Nanobody designs against the heat-shock protein HslJ

The target is HslJ from Algimonas, possibly a single domain of it: MIGRVVGSLVLMVALGACQKAISHAANRPLATLAGTEWGPIQGGVDQFVAFKSEGEVVGSGGCNNFFGSFTQNGRLITFGPLASTKKACPPPIMDAERDFLQLLEQVRAVDATFKELTLYGEDNQVLTTLRRRDWD

The starting nanobody, numbered sequentially like the target rather than by an antibody scheme: QVKLEESGGGLVQAGRSLRLSCAASEHISSIEFMGWFRQAPGKERESVAVIDKDGIATSYADSVKGRFTISRDNAKKTLYLQMNSLKPEDTAVYYCAAVDVPLGFKISWGQGTQVTVSS

The predicted pose of the binder on its target:
């Protein structure tokens, strides 16, 4: 302990800051994504992403539906290529849809509670937080 | 619920071609998306190609772009995957999938067909 504490104190202070963030996330169970639907907390556009049991993802960007895959290893997640339909909607809706689908492509990590899903990009920047919507 | 059955898999040499078919039990003209997925041993299932009901919107995994072509024939209730220039890394079980948007985005799967590409 003491020998580990001296070398591990410097390492534990550097790892301690990372370790505290990682330990808090690692100690809290990650809510299961399969069977869940998530959408923006506020928005005039009906967007959602739903995770299916075999690595499929489906949803709507607000105008068009989309379908594709995701892969997950713990908190690390990547969406595969998504196909979306090509309906035309008013420009504000099309802009919101484009931004949502582009955001999904940037996702690299996730944190999920029973009611909130936080999506992180590279370097752990928060991209967005979504609310669970499959209660109904 | 649509039932799906894949066919056309087999053992082929690298550089050759295969065409997979997926026969559906019911009309598919209202099925918003259909797709091909694959699962190699010890790996997770991954999307290969997806196509919308009209055949207009397609998406491909980067590893297969330019080599594979997805198509669907709604009149024949069949989805196809043309696989050209096959590589050993394309070896996997290939699954057909259909997404039923009115049924809450319910996904139906086939049983899979084995594709093995020898070097």
């Amino acid at each position: 302990m003491i020998g580990r504490v001296v070398g591990s104190l410097v390492l534990m202070v550097a790892l301690g800051a990372c370790q505290k963030a990682i330990s808090h996330a690692a100690n809290r169970p990650l809510a299961t994504l399969a069977g869940t639907e998530w959408g923006p907390i506020q928005g005039g556009v009906d967007q959602f992403v739903a995770f299916k049991s075999e690595g499929e993802v489906v949803g709507s960007g607000g105008c068009n539906n989309f379908f594709g895959s995701f892969t997950q290893n713990g908190r690390l997640i990547t969406f595969g290529p998504l196909a979306s339909t090509k309906k035309a909607c008013p420009p504000p809706i099309m802009d919101a849809e484009r931004d949502f689908l582009q955001l999904l492509e940037q996702v690299r990590a996730v944190d999920a509670t029973f009611k909130e899903l936080t999506l992180y990009g590279e370097d752990n920047q928060v991209l967005t937080t979504l609310r669970r919507r499959d209660w109904d | 619920q649509v039932k799906l059955e894949e066919s056309g898999g087999g053992l082929v040499q690298a550089g050759r071609s295969l065409r997979l078919s997926c026969a559906a039990s019911e009309h598919i003209s209202s099925i918003e998306f259909m797709g091909w997925f694959r699962q190699a041993p010890g790996k997770e299932r991954e999307s290969v190609a997806v196509i919308d009901k009209d055949g207009i919107a397609t998406s491909y995994a980067d590893s297969v772009k330019g080599r594979f072509t997805i198509s669907r024939d709604n009149a024949k209730k069949t989805l196809y995957l043309q696989m050209n220039s096959l590589k050993p890394e394309d070896t996997a079980v290939y699954y057909c999938a259909a997404v039923d948007v009115p049924l809450g985005f319910k996904i139906s799967w086939g049983q899979g067909t084995q594709v093995t590409v020898s070097s």

All structures and binding effects described here are computational predictions, not measurements.

How does the E32K design stack up against the starting nanobody, the first baseline?

Prediction: Behind it. The change reverses a charge in the binder's CDR1. Neither version settles into a reliable pose, so contacts cannot explain the drop. E32 stays.

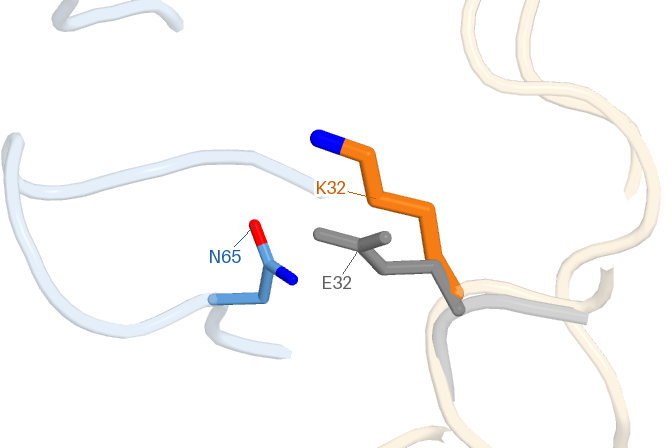
E32K near target N65, with the old binder laid onto the new pose, the old side chain gray, the new one orange and the target blue. Only one of the repeated predictions is pictured each time, with dashes for its possible hydrogen bonds; the description keeps to bonds found in a majority of the models.

How would T58A change the binder's engagement with the target?

Prediction: It strengthens engagement. A definite pose emerges, although A58, in CDR2, makes no lasting contact with the target. Any benefit from trimming the threonine is probably indirect. T58A enters the baseline.

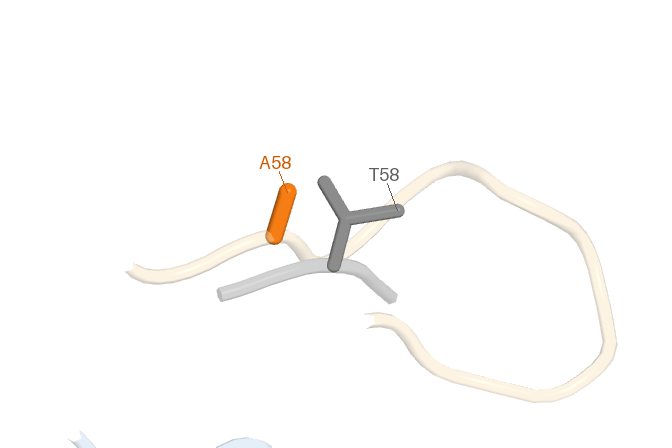
T58A, with no target residue close enough to draw.

In what direction, if any, would F105L move binding?

Prediction: Sharply downward. In CDR3, the F105 ring rests against target F48, V58, G59 and N65. With the smaller leucine the pose becomes uncertain, suggesting that this arrangement relies on the ring's broad surface. The baseline keeps F105.

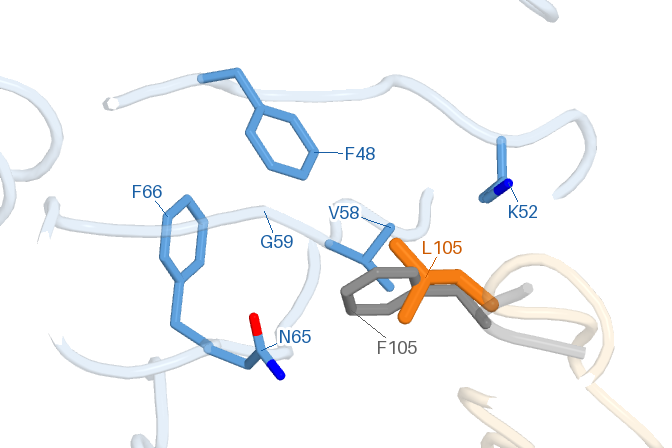
F105L with target F48, K52, V58, G59, N65 and F66.

Would the A97L+I107T design bind less well than the baseline?

Prediction: No, it would bind better. In CDR3, A97 has no steady partner, whereas L97 reaches target F67, a natural match for a greasy side chain. I107 only leans on target E56, while the hydroxyl of T107 hydrogen-bonds to it.

The pose also shifts. Binder V50, A57 and S59 meet target T85, K87 and K86 respectively, while losses include a salt bridge from binder R45 to target E54. This comparison cannot divide the credit, and both changes carry forward.

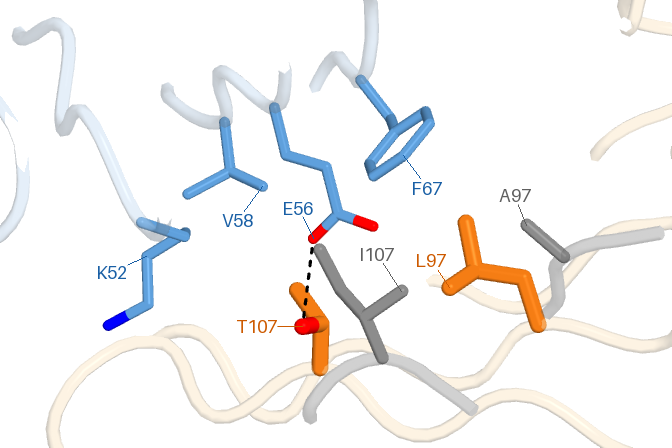
A97L+I107T with target K52, E56, V58 and F67.

How does F33Y+L97N compare with the baseline?

Prediction: Far behind it, with no dependable pose. F33, in CDR1, lies across target N65, F66, F67, A83 and T85, and L97 also touches target F67. Adding a hydroxyl to one and an amide to the other may bury polar groups without partners, though either change could be responsible. Neither is kept.

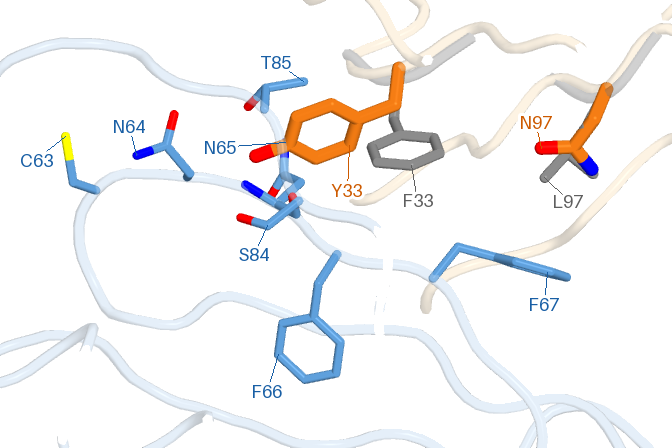
F33Y+L97N laid onto the earlier pose, with target C63, N64, N65, F66, F67, S84 and T85.

What would V50E+V99F do to engagement?

Prediction: It weakens engagement greatly, and the pose is lost. V50 in CDR2 sits against target T85, and V99 in CDR3 against target V58. A charge at the first site or a bulky ring at the second could spoil a close fit, but their effects cannot be separated here. Both valines remain.

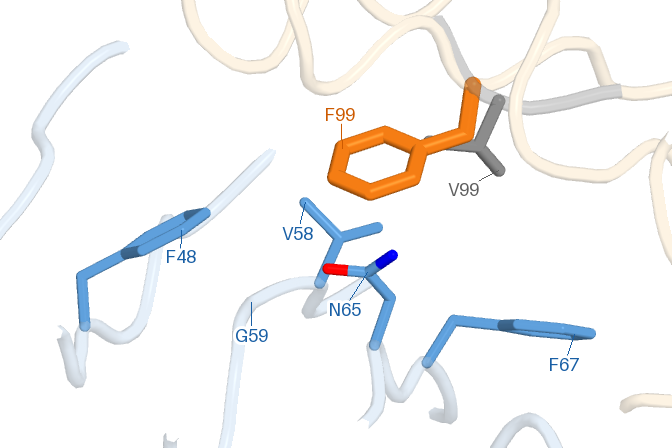
V99F with target F48, V58, G59, N65 and F67.

Which way, if at all, would V50F move binding?

Prediction: Steeply downward. V50 touches target T85, but with phenylalanine there the binder has no clear placement. The ring is nonpolar, so greasiness alone is not enough. Both replacements tried here are larger than valine, which suggests limited room. The change is dropped.

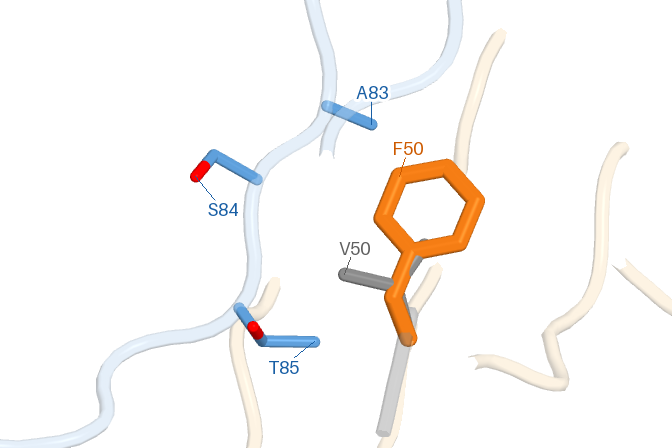
V50F laid onto the earlier pose, with target A83, S84 and T85.

Would F105L bind less well than the current baseline, which includes A97L+I107T?

Prediction: No, it would bind better. In this pose F105 touches target E37, F48, A50, K52 and V58, with a backbone hydrogen bond to K52. L105 keeps only that bond, and binder G104 loses its own bond to K52. Meanwhile binder V99 gains target F67, and binder L103 gains target D134.

The smaller side chain may let CDR3 settle differently. The same change was very costly earlier, so its value appears to depend on the surrounding residues and pose. F105L joins the baseline.

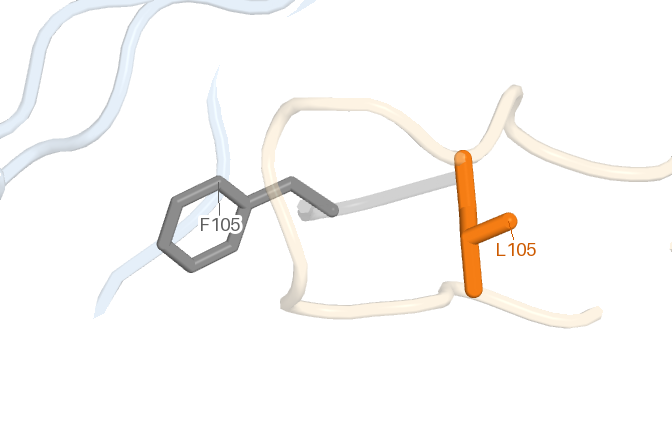
F105L, with the old binder laid onto the new pose and no target residue near enough to draw.

How does A57P measure up against the baseline?

Prediction: Far behind it. A57 nestles against target K86 and K87, while P57 holds neither. Proline restricts the backbone and may reshape CDR2. The binder shifts, its V50 leaves target T85 for F67, and new contacts such as binder W109 with target E54 evidently do not compensate. A57 stays.

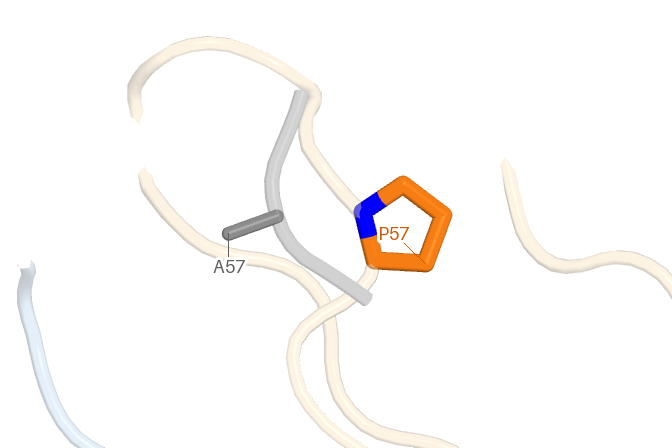
A57P, with the old binder laid onto the new pose and no target residue within drawing range.

How would P102A+G104D affect engagement?

Prediction: It strengthens engagement. The backbone hydrogen bond to target K52 passes from P102 to D104, where glycine had no steady contact, and A102 makes none. Binder L105 now lies against target F48 and V58, while binder V99 and L103 give up their recent gains.

Moving away from proline and glycine changes which shapes CDR3 can take, plausibly seating the leucine better. The bond from D104 uses its backbone, so it is no evidence of charge pairing. Both changes are kept, with their separate shares unknown.

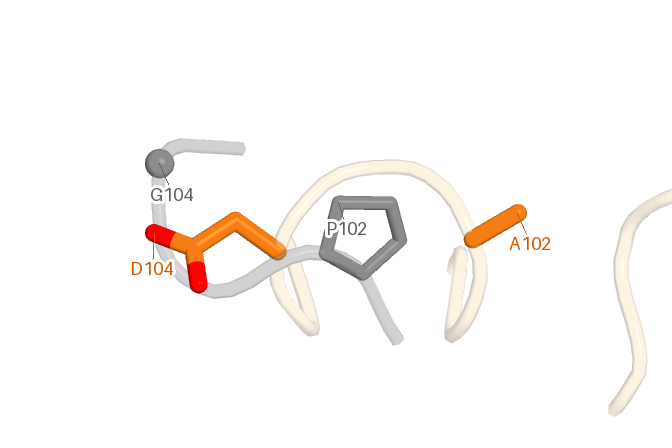
P102A+G104D, with the old binder laid onto the new pose and no target residue close enough to show.

In what direction, if any, would L103A move binding?

Prediction: Neither way; it stays about level. This CDR3 position has no persistent target contact as leucine or as alanine, so shortening it probably removes little that matters. The baseline retains L103.

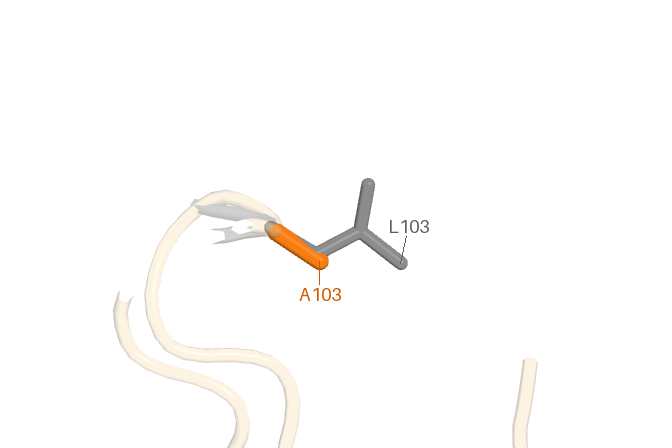
L103A, with no target residue near enough to draw.

Would D52T bind less well than the baseline?

Prediction: Yes, much less well. D52 in CDR2 presses against target T85, whereas T52 only grazes S84 and T85. The pose moves, separating binder V50 from target T85 and binder A57 from target K87, and breaking the hydrogen bond from binder S59 to the backbone of target S84. Aspartate may help hold CDR2 in shape along this target loop, and it is retained.

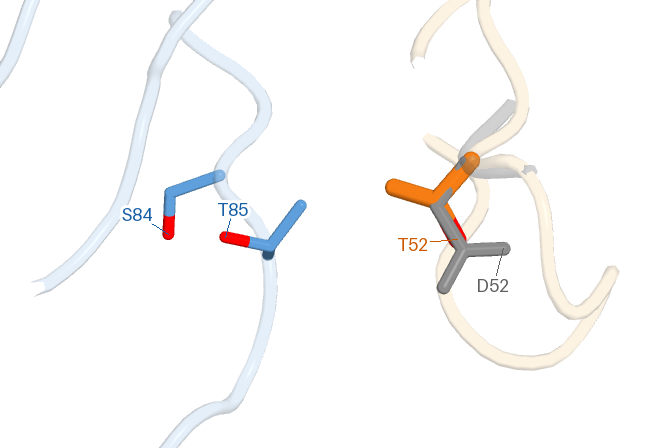
D52T with target S84 and T85, the old binder laid onto the new pose.

How does D104Y+T107H stack up against the baseline?

Prediction: Far behind it, without a trustworthy pose. D104 makes the backbone bond to target K52, and T107 hydrogen-bonds to target E56 while touching F67. Both replacements bring in rings that may crowd this strand surface, though the blame cannot be assigned to either. Both are discarded.

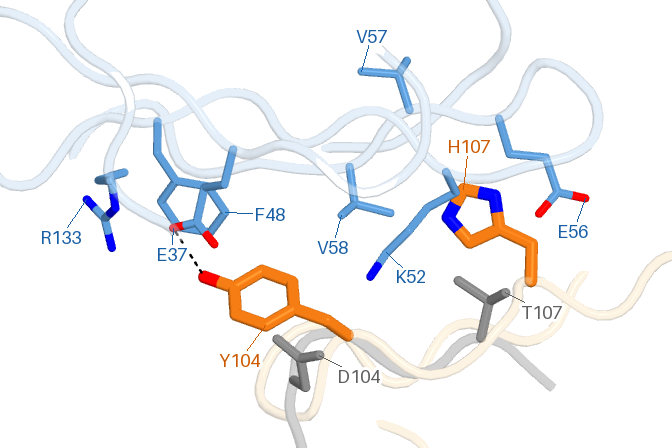
D104Y+T107H with target E37, F48, K52, E56, V57, V58 and R133.

How would F33I alter engagement?

Prediction: It weakens engagement. I33 still touches target N65 and F66 but loses the ring's contacts with F67, A83 and T85. Binder V99 picks up target F67 and binder L105 leans on target K52, without making up the difference. A flat ring seems better suited to spanning the target's strand and loop, and F33 stays.

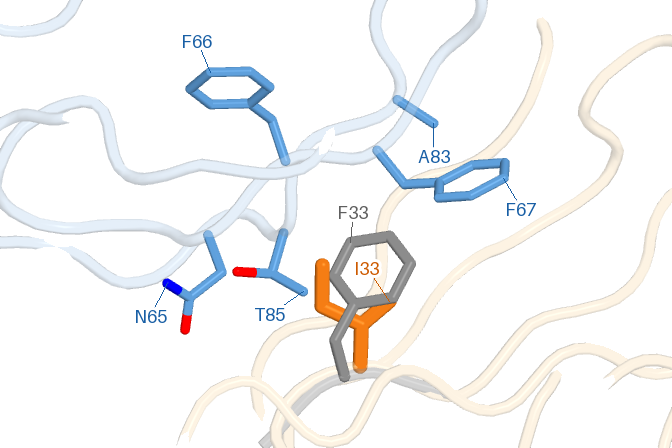
F33I with target N65, F66, F67, A83 and T85.

Which way, if at all, would L97A move binding?

Prediction: Sharply downward. L97 rests on target F67, which alanine scarcely reaches. The binder slides, with its F37 meeting target E56 and S69, while its V50, D52 and A57 lose their contacts with target T85 and K87. This reversal isolates position 97 and suggests that leucine's nonpolar reach steadies the whole pose. L97 is kept.

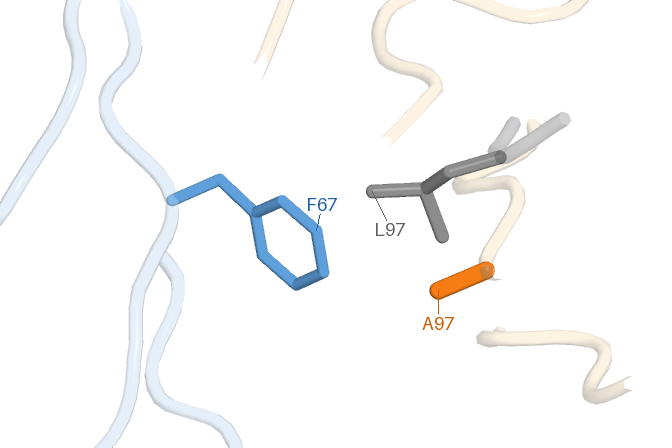
L97A with target F67.

The best design overall carries T58A, A97L, P102A, G104D, F105L and I107T. It has a confidently modelled interface and is predicted to bind far better than the start: QVKLEESGGGLVQAGRSLRLSCAASEHISSIEFMGWFRQAPGKERESVAVIDKDGIAASYADSVKGRFTISRDNAKKTLYLQMNSLKPEDTAVYYCLAVDVALDLKTSWGQGTQVTVSS

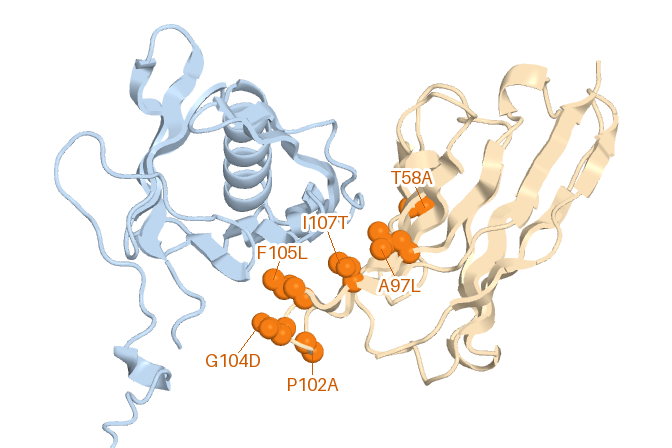
The final complex, with the target pale blue, the binder pale orange and side chains that differ from the start as orange spheres.

What does this target want from a binder?

The predictions favor nonpolar cover around target F67, with phenylalanine at binder position 33 and leucine at 97, joined by framework F37 and W109. On the neighboring strands, binder V99 and L105 cover target V58, and L105 also meets F48, though leucine is favored at 105 only in the later pose. Polar contacts complete this face: binder T107 and W109 hydrogen-bond to target E56, and binder D104 and L105 make backbone bonds to target K52.

Along the target loop from S84 to K87, the predictions favor compact CDR2 residues: V50, D52, A57 and the hydrogen-bonding S59, with alanine at 58 apparently helping indirectly. Binder position 103 accepts leucine or alanine. Framework K65 lies near the like-charged target K86, a possible repulsion that remains untested.

In the final pose, the predictions argue against shrinking binder positions 33 or 97, enlarging 50, or placing threonine at 52 or proline at 57. Added polarity at 33 and 97, and rings at 99, 104 and 107, are also suspect, but were tried only in paired changes.